# A nanobody against UPF0342 protein PRVXT_000759

The starting design was a nanobody (VHH) modelled against a largely helical site on UPF0342 protein PRVXT_000759 from Proteinivoraceae, whose sequence here may represent one domain. Every structure and outcome below comes from computation rather than measurement.

Target sequence: MNVYDYAHKLVKAFKESDDYQQYKEVSEKIKSDSSSVKMLKDFRKKNFELQKLQMQGKEPSQEQMEQIQKLFETISLNKDIETFLMLEQRIGQTMSDIQKIIGDGIKLEFNPLEEEDASSQ

Starting nanobody: QVQLVESGGGSVQAGGSLRLSCAASGKHTSDYNFGWFRQAPGKEREGVAALNRIIGLTYYADSVKGRFTVSLDNAKNTVYLQMNSLKPEDTALYYCAAGHFGKGPLFSTSGAEYWGQGTQVTVSA

Modelled complex:
């Protein structure tokens, strides 16, 4: 069995996990409800604005912090959105963990483009 | 239930650095946001830094901005507080706290459901 066969088995195992199956189920519920879709879109848009501020080294204003808190209060009233965001975070973490396992285990030793600094000498 | 264990405290001279760790364990730790708090003798517990893992928001008290950095290692379920350019005024017992993500960022003790035992940081002049 080659590495590509094992990669397909990994995908199969991932798709059979409880978290992935629940994620797919709740995603379908959200897609079928225009109010839930709008709420998720509003959350995504606000999140993008905040990430932009942090990349610029800026802090959220007091008004933006109040809007974030209100948004989380609203999300906590919509069980499907709350569940979706939680599962998305869990799945993202699992994918990151797998990437790290692969990267740590298959660390390429030689990189001729890498420059040594004086302190490493 | 979530258990929080802080480490990395100690004594350092002013201008020095320390890195605090908070290892989280228990059920569904990925559902929680984390924050660092501190309490100096005779003072109320105050928020130092917070991290919301759903939106990636970090927040810092004005007194530590530019000197402290909070980060999360999701694989280890460990929150770090990198403390640089330490001052005697930073001397305190430092606490890690966790609260369910639905409570929003941990800007204050509101929303904190679990607390660690704390780790002492002492900065001498």
């Amino acid at each position: 069995m080659n590495v590509y066969d094992y990669a397909h088995k990994l995908v199969k195992a991932f798709k059979e996990s409880d978290d992935y199956q629940q994620y797919k189920e709740v995603s379908e519920k959200i897609k079928s409800d225009s109010s839930s879709v709008k709420m998720l879109k509003d959350f995504r848009k606000k999140n993008f604005e905040l990430q932009k501020l942090q990349m610029q080294g800026k802090e959220p204003s007091q008004e933006q912090m109040e809007q974030i808190q209100k948004l989380f209060e609203t999300i906590s009233l919509n069980k499907d959105i709350e569940t979706f965001l939680m599962l998305e975070q869990r799945i993202g973490q699992t994918m990151s963990d797998i990437q790290k396992i692969i990267g740590d285990g298959i660390k390429l030793e030689f990189n001729p483009l890498e420059e040594e600094d004086a302190s490493s000498q | 239930q979530v258990q929080l264990v802080e480490s990395g405290g100690g004594s350092v001279q002013a201008g020095g650095s320390l890195r605090l760790s908070c290892a989280a364990s228990g059920k569904h730790t990925s559902d929680y946001n984390f924050g660092w708090f501190r309490q100096a003798p005779g003072k109320e517990r105050e928020g130092v830094a917070a991290l919301n893992r759903i939106i990636g928001l970090t927040y810092y008290a004005d007194s530590v901005k530019g000197r402290f950095t909070v980060s999360l290692d999701n694989a280890k379920n460990t929150v770090y507080l990198q403390m640089n350019s330490l001052k005697p005024e930073d001397t305190a017992l430092y606490y890690c706290a966790a609260g369910h993500f639905g409570k929003g960022p941990l800007f204050s003790t509101s929303g904190a459901e679990y607390w660690g035992q704390g780790t002492q940081v002492t900065v001498s002049a």

Numbering is sequential along each chain, not by an antibody scheme, and swaps always refer to the binder. CDR1 lay against the target's Met86 and Arg90. CDR2 reached a hydrophobic patch formed by target Phe43, Ile68 and Phe72, while CDR3 spanned target residues from Met65 to Met86. Framework residues added contacts with the target's Glu59 and Gln93. Each variant was built from, and compared with, the running best.

## Variant 1

The swaps were Ile54→Glu/Ile55→Val/Phe101→Tyr/Gly104→Val. Both isoleucines had touched target Phe43, with Ile55 also reaching Ile68 and Phe72. Binder Phe101 had rested on target Glu82 and Met86, and Gly104 had grazed target Gln69 and Phe72.

The set was computed to be unfavorable and was dropped. No reliable pose emerged. A carboxylate beside the hydrophobic patch may have been costly, but no swap was tested alone.

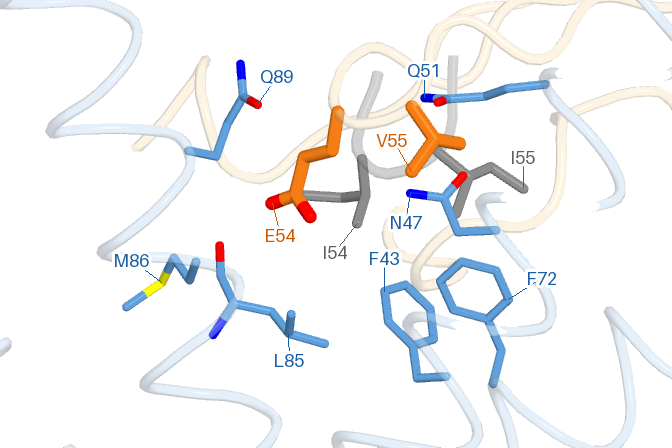
Ile55→Val/Ile54→Glu laid onto the earlier pose near target Phe43, Phe72 and Gln89, with old side chains gray, new ones orange and target residues blue. Each close-up shows one of several predicted models, with close polar atoms joined by dashes; the description keeps to bonds found in a majority of the models.

## Variant 2

Next came Thr58→Gln/Phe101→Asp/Lys103→Ser/Phe107→Val. Thr58 had hydrogen-bonded to target Gln54, and the Lys103 backbone to target Gln69. Phe101 had covered the target's Glu82 and Met86, and Phe107 its Met65.

This combination, too, was computed to be unfavorable. The model could not place it with confidence. Losing aromatic surface and putting an acid beside target Glu82 are plausible causes, though they cannot be separated.

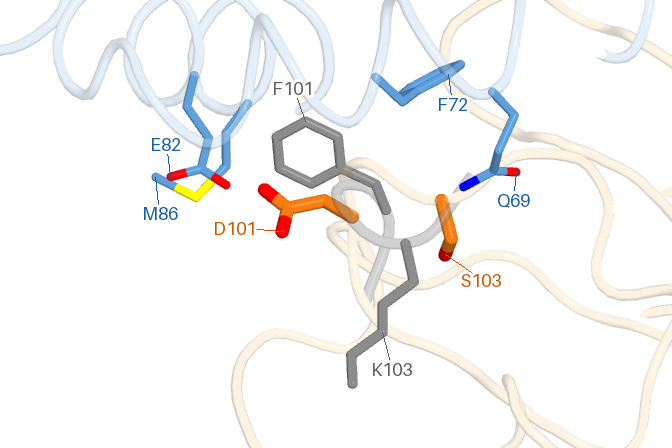
Phe101→Asp/Lys103→Ser laid onto the earlier pose, with target Gln69, Phe72, Glu82 and Met86.

## Variant 3

Asp31→Ala removed a CDR1 carboxylate that had formed a salt bridge with target Arg90 and touched target Met86.

The computed effect was unfavorable, and the starting design stayed. The binding pose became uncertain. Alanine cannot pair with arginine, which suggests that the salt bridge helped anchor the loop.

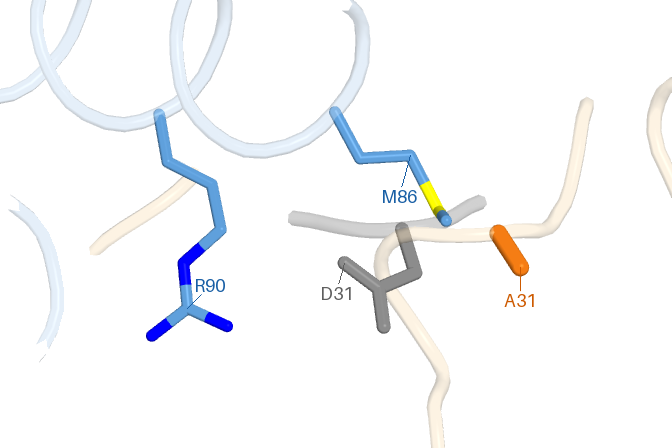
Asp31→Ala beside target Met86 and Arg90.

## Variant 4

Phe101→Trp/Gly104→Ala enlarged both the ring over target Glu82 and Met86 and the residue skimming target Gln69 and Phe72.

The pair was computed to be neutral and was not kept. Trp101 retained the old contacts and added target Phe72, Ala104 made no lasting contact, and framework Ala75 met target Lys100. There was apparently room for a larger ring, without a net benefit in this pairing.

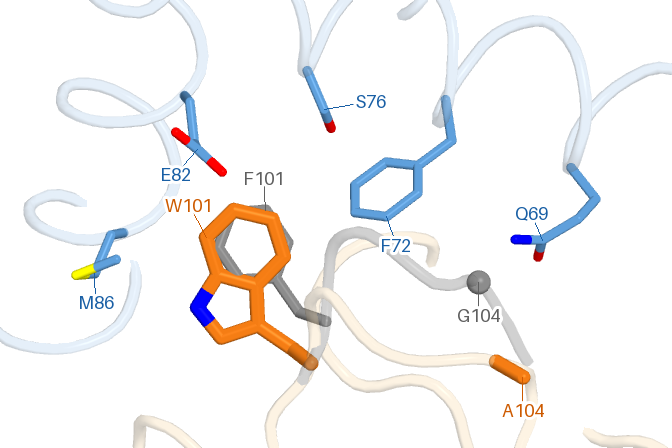
Phe101→Trp/Gly104→Ala among target Gln69, Phe72, Glu82 and Met86.

## Variant 5

Asp31→Ile/Leu57→Lys/Tyr59→Leu/Phe101→Val altered all three CDRs. Asp31 had paired with target Arg90, and Leu57 had touched target Gln54 and Pro60. Tyr59 had leaned on the target's Met65, and Phe101 on its Glu82 and Met86.

Together the swaps were computed to be unfavorable, and they were discarded. No dependable pose was found. Given variant 3, losing the aspartate could have been enough, so little can be concluded about the others.

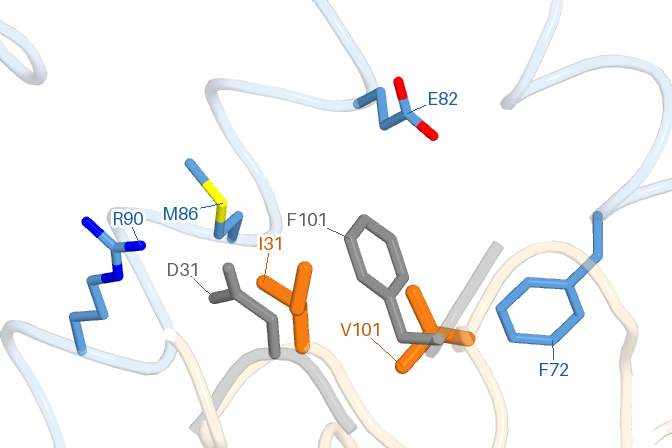
Phe101→Val/Asp31→Ile laid onto the earlier pose, with target Phe72, Glu82, Met86 and Arg90.

## Variant 6

His28→Tyr/Ile55→Leu changed the ring against target Arg90 and the aliphatic side chain among target Phe43, Asn47, Ile68 and Phe72.

This variant was computed to be favorable and became the running best. Tyr28 stayed against the arginine. Leu55 kept both phenylalanine contacts, and its backbone hydrogen-bonded to target Asn47 and Gln51. Binder Arg53 gained a hydrogen bond to target Gln93, while Ile54 left target Phe43. Leucine's different branching may have seated CDR2 better, but the tyrosine could equally have contributed.

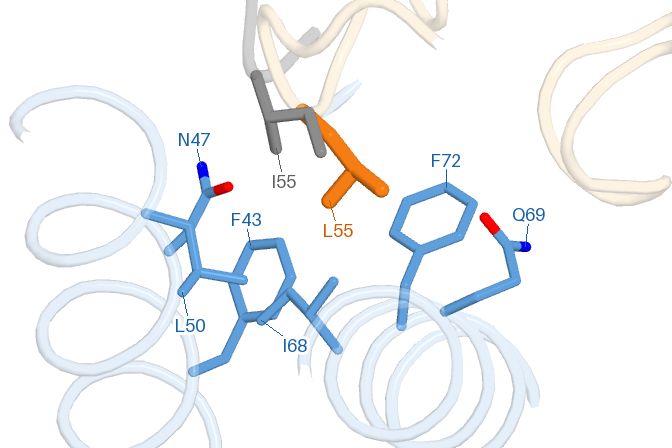
Ile55→Leu surrounded by target Phe43, Asn47, Ile68 and Phe72.

## Variant 7

Ser30→Leu enlarged a CDR1 residue that had only brushed target Gln89, Arg90 and Gln93.

Its computed effect was negligible, so serine stayed. Leu30 lay against target Arg90 and Gln93, but binder Arg53 lost its hydrogen bond to that glutamine. Added packing on this polar surface may simply have offset the lost bond.

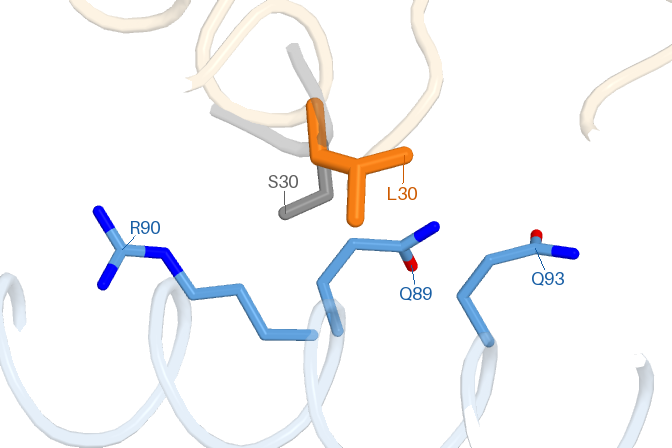
Ser30→Leu beside target Gln89, Arg90 and Gln93.

## Variant 8

Asp31→Asn replaced the salt-bridge partner of target Arg90, also in contact with target Met86, with a similarly shaped amide.

The swap was computed to be strongly unfavorable and was rejected. The model no longer settled on a pose. Since asparagine keeps the size and can still hydrogen-bond, this result and the alanine result both point to the negative charge as the important feature.

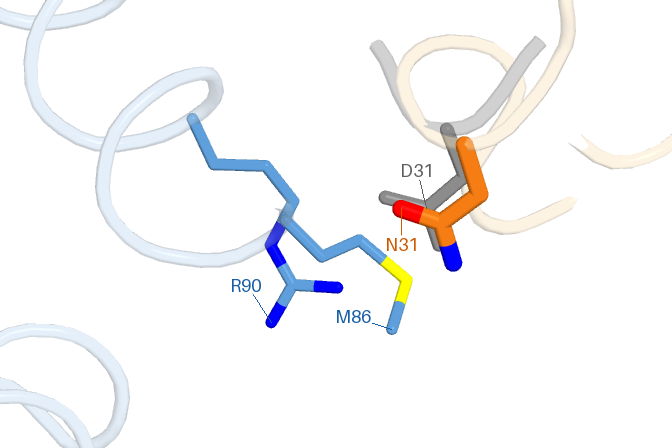
Asp31→Asn beside target Met86 and Arg90.

## Variant 9

Pro105→Ile removed a CDR3 proline that, in the running best, sat against target Gln69.

The variant was computed to be about equivalent and was set aside. Ile105 touched target Met65 and Ile68, and its backbone hydrogen-bonded to target Gln69. CDR2 contacts also shifted: Gly56 gained a backbone bond to target Gln54, while Leu55 lost its bond to target Asn47 and Arg53 its bond to target Gln93. Gains and losses seem to have balanced.

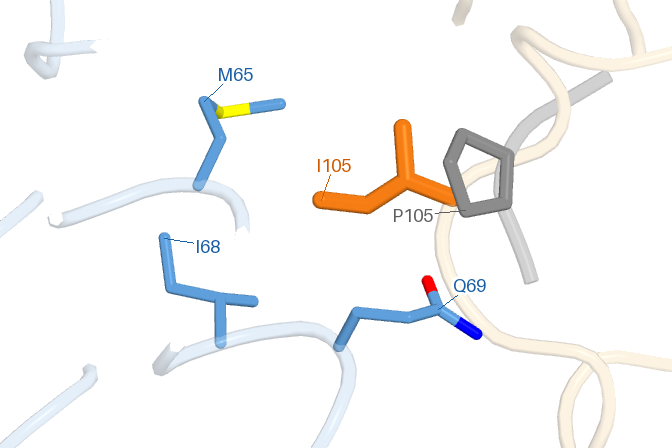
Pro105→Ile with target Met65, Ile68 and Gln69.

## Variant 10

The swaps were Tyr28→Ile/Leu55→Tyr/Phe101→His/Gly102→Phe. Tyr28 had lain along the target's Arg90, Leu55 against its Phe43 and Phe72, and Phe101 over its Glu82 and Met86. Gly102 had no stable contact.

A strongly unfavorable result was computed, and none was kept. The complex lacked a trustworthy pose. Tyrosine may have been too bulky for the leucine's site, although any of the swaps could be responsible.

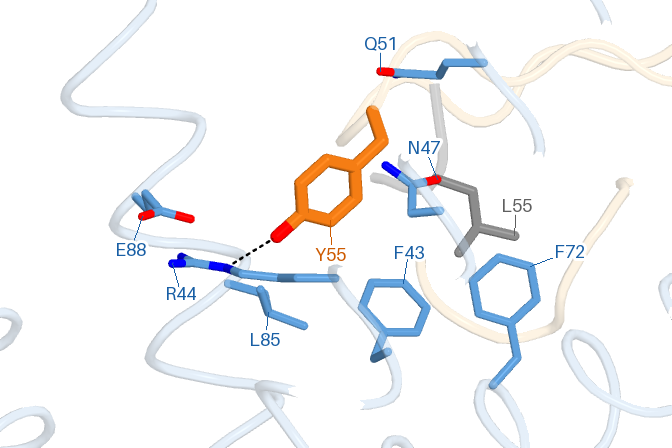
Leu55→Tyr near target Phe43, Asn47, Gln51 and Phe72.

## Variant 11

Tyr28→Gln exchanged the ring lying against target Arg90 for a flexible amide.

The exchange was computed to be unfavorable, so tyrosine remained. Gln28 hydrogen-bonded to the arginine, but binder Arg53 and Leu55 lost their bonds to target Gln93 and Asn47, respectively, and packing shifted elsewhere. A flat ring probably suits the arginine's guanidinium group better than a hydrogen bond does.

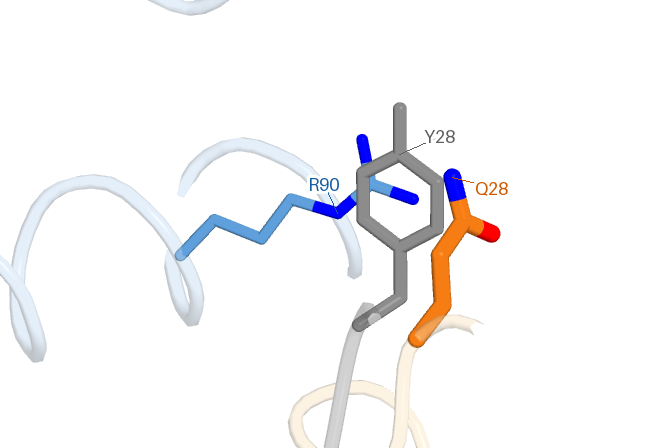
Tyr28→Gln beside target Arg90.

## Variant 12

Gly102→Arg placed a long, positively charged side chain at a CDR3 position that had made no lasting target contact.

Computed to be strongly favorable, it became the new running best. Arg102 lay against target Glu82 and formed a salt bridge with it, while binder Ile54 lost contact with target Leu85. The gain most likely came from giving that acidic residue a charged partner.

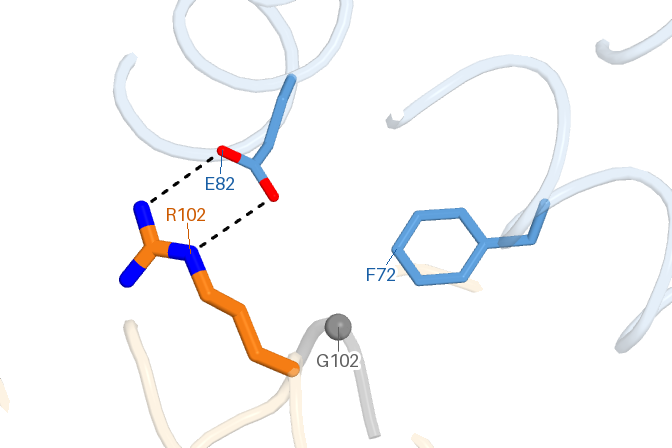
Gly102→Arg with target Phe72 and Glu82.

## Variant 13

Gly99→Ala/Gly104→Thr replaced two CDR3 glycines. The first had no persistent target contact, and the second grazed target Gln69.

The pair was computed to be unfavorable and was not carried forward. Thr104 hydrogen-bonded to target Gln69, and Ala99 stayed out of the interface. Binder Pro105 lost target Gln69 and Ser30 lost target Gln89, while Ile54 regained target Leu85. The contacts do not clearly explain the decline; the loop may have needed the flexibility of Gly99.

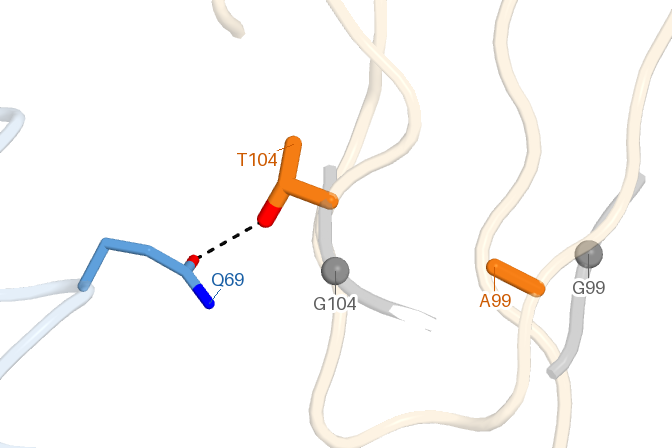
Gly104→Thr/Gly99→Ala with target Gln69.

## Variant 14

The swaps were Asn52→His/Arg53→Gln/Gly104→Thr/Ala112→Tyr. Asn52 and Gly104 had been at the fringe of target Gln69, Arg53 had hydrogen-bonded to target Gln93, and Ala112 had no regular contact.

The set was computed to be favorable, and all four entered the running best. His52 met target Phe72, and Gln53 hydrogen-bonded to target Gln89. Binder Tyr59 bonded to the backbone of target Met65 and, with Leu55, reached target Gln69, which Pro105 left. Neither Thr104 nor Tyr112 held a contact. A closer CDR2 fit is a reasonable explanation, but no swap was isolated. Threonine at 104 was evidently tolerable in this setting.

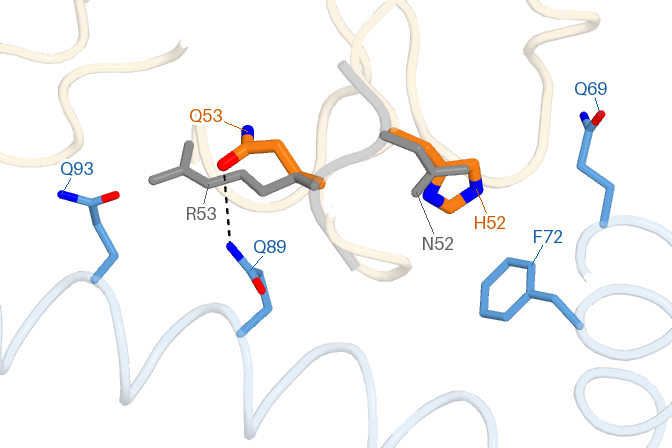
Arg53→Gln/Asn52→His with target Gln69, Phe72, Gln89 and Gln93.

## Variant 15

Tyr59→His shortened the CDR2 residue that touched target Met65 and Gln69 and hydrogen-bonded to the methionine's backbone.

The computed outcome was unfavorable, and tyrosine was retained. His59 made no sustained contact, and binder Leu55 lost target Ile68 and Gln69. New contacts from Ser30, Leu106 and Phe107 of the binder did not compensate. Histidine probably lacked the reach of tyrosine's ring and hydroxyl.

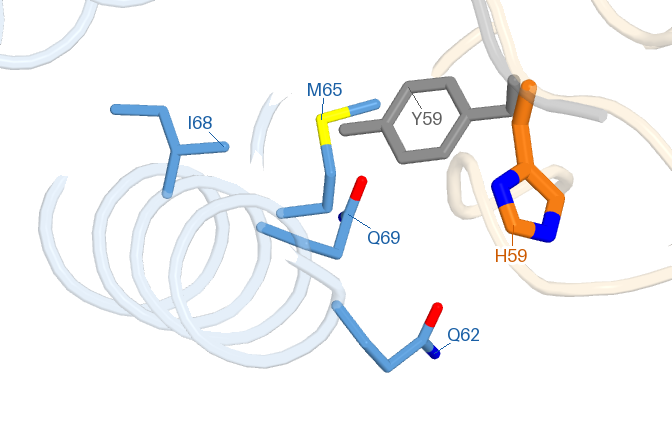
Tyr59→His near target Met65, Ile68 and Gln69.

## Variant 16

Ser30→Ala/Glu113→Asp trimmed a residue touching target Gln89 and Gln93, along with a CDR3 acid that had no steady partner.

The computation showed essentially no change, so the running best stood. Ala30 kept both glutamine contacts and added target Arg90, binder Leu106 met target Gln69, and Asp113 remained unengaged. As with leucine earlier, position 30 seemed not to depend on its hydroxyl.

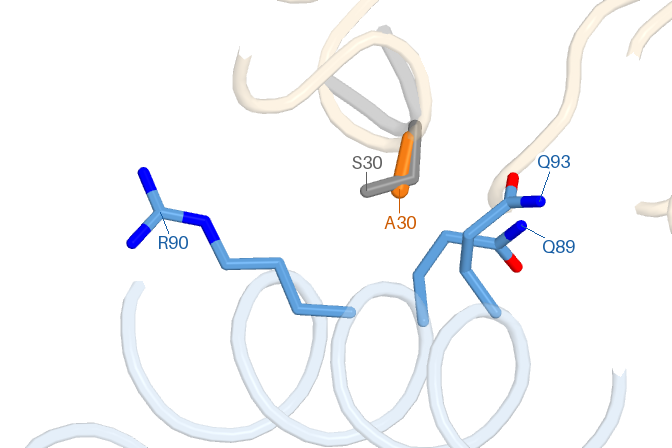
Ser30→Ala beside target Gln89, Arg90 and Gln93.

## The final design and what the target wants

Variant 14 was the overall best, carrying His28→Tyr/Asn52→His/Arg53→Gln/Ile55→Leu/Gly102→Arg/Gly104→Thr/Ala112→Tyr. It was computed to be strongly favorable relative to the start, with a confidently predicted interface.

Final nanobody: QVQLVESGGGSVQAGGSLRLSCAASGKYTSDYNFGWFRQAPGKEREGVAALHQILGLTYYADSVKGRFTVSLDNAKNTVYLQMNSLKPEDTALYYCAAGHFRKTPLFSTSGYEYWGQGTQVTVSA

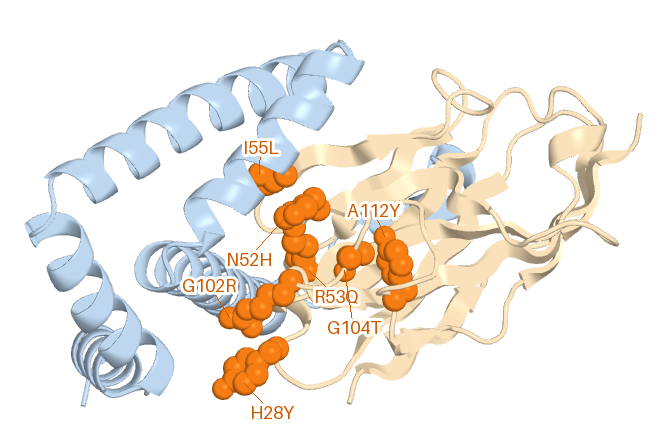
The whole final complex, with the target pale blue, the binder pale orange and side chains that differ from the start as orange spheres.

The predictions favor complementary charges: binder Asp31 against target Arg90, and binder Arg102 against target Glu82. They also favor tyrosine at binder position 28 beside the target arginine, and at 59, where it reaches target Met65 and Gln69.

The best models covered the target's Phe43, Ile68 and Phe72 with binder Leu55, flanked by His52 and Ile54, and kept an aromatic at binder 101 over target Met86. Hydrogen bonds from binder Gln53 to target Gln89, and from binder Thr58 to target Gln54, completed the fit. These side chains were never tested singly, so the case for each is less firm. Binder positions 30 and 105 tolerated the aliphatic replacements tried, without gain.

The predictions argue against neutralizing binder Asp31, even with asparagine, and against replacing Tyr28 with glutamine or Tyr59 with histidine. They also discourage changing several established packing residues at once, or valuing a new contact without checking what it displaces.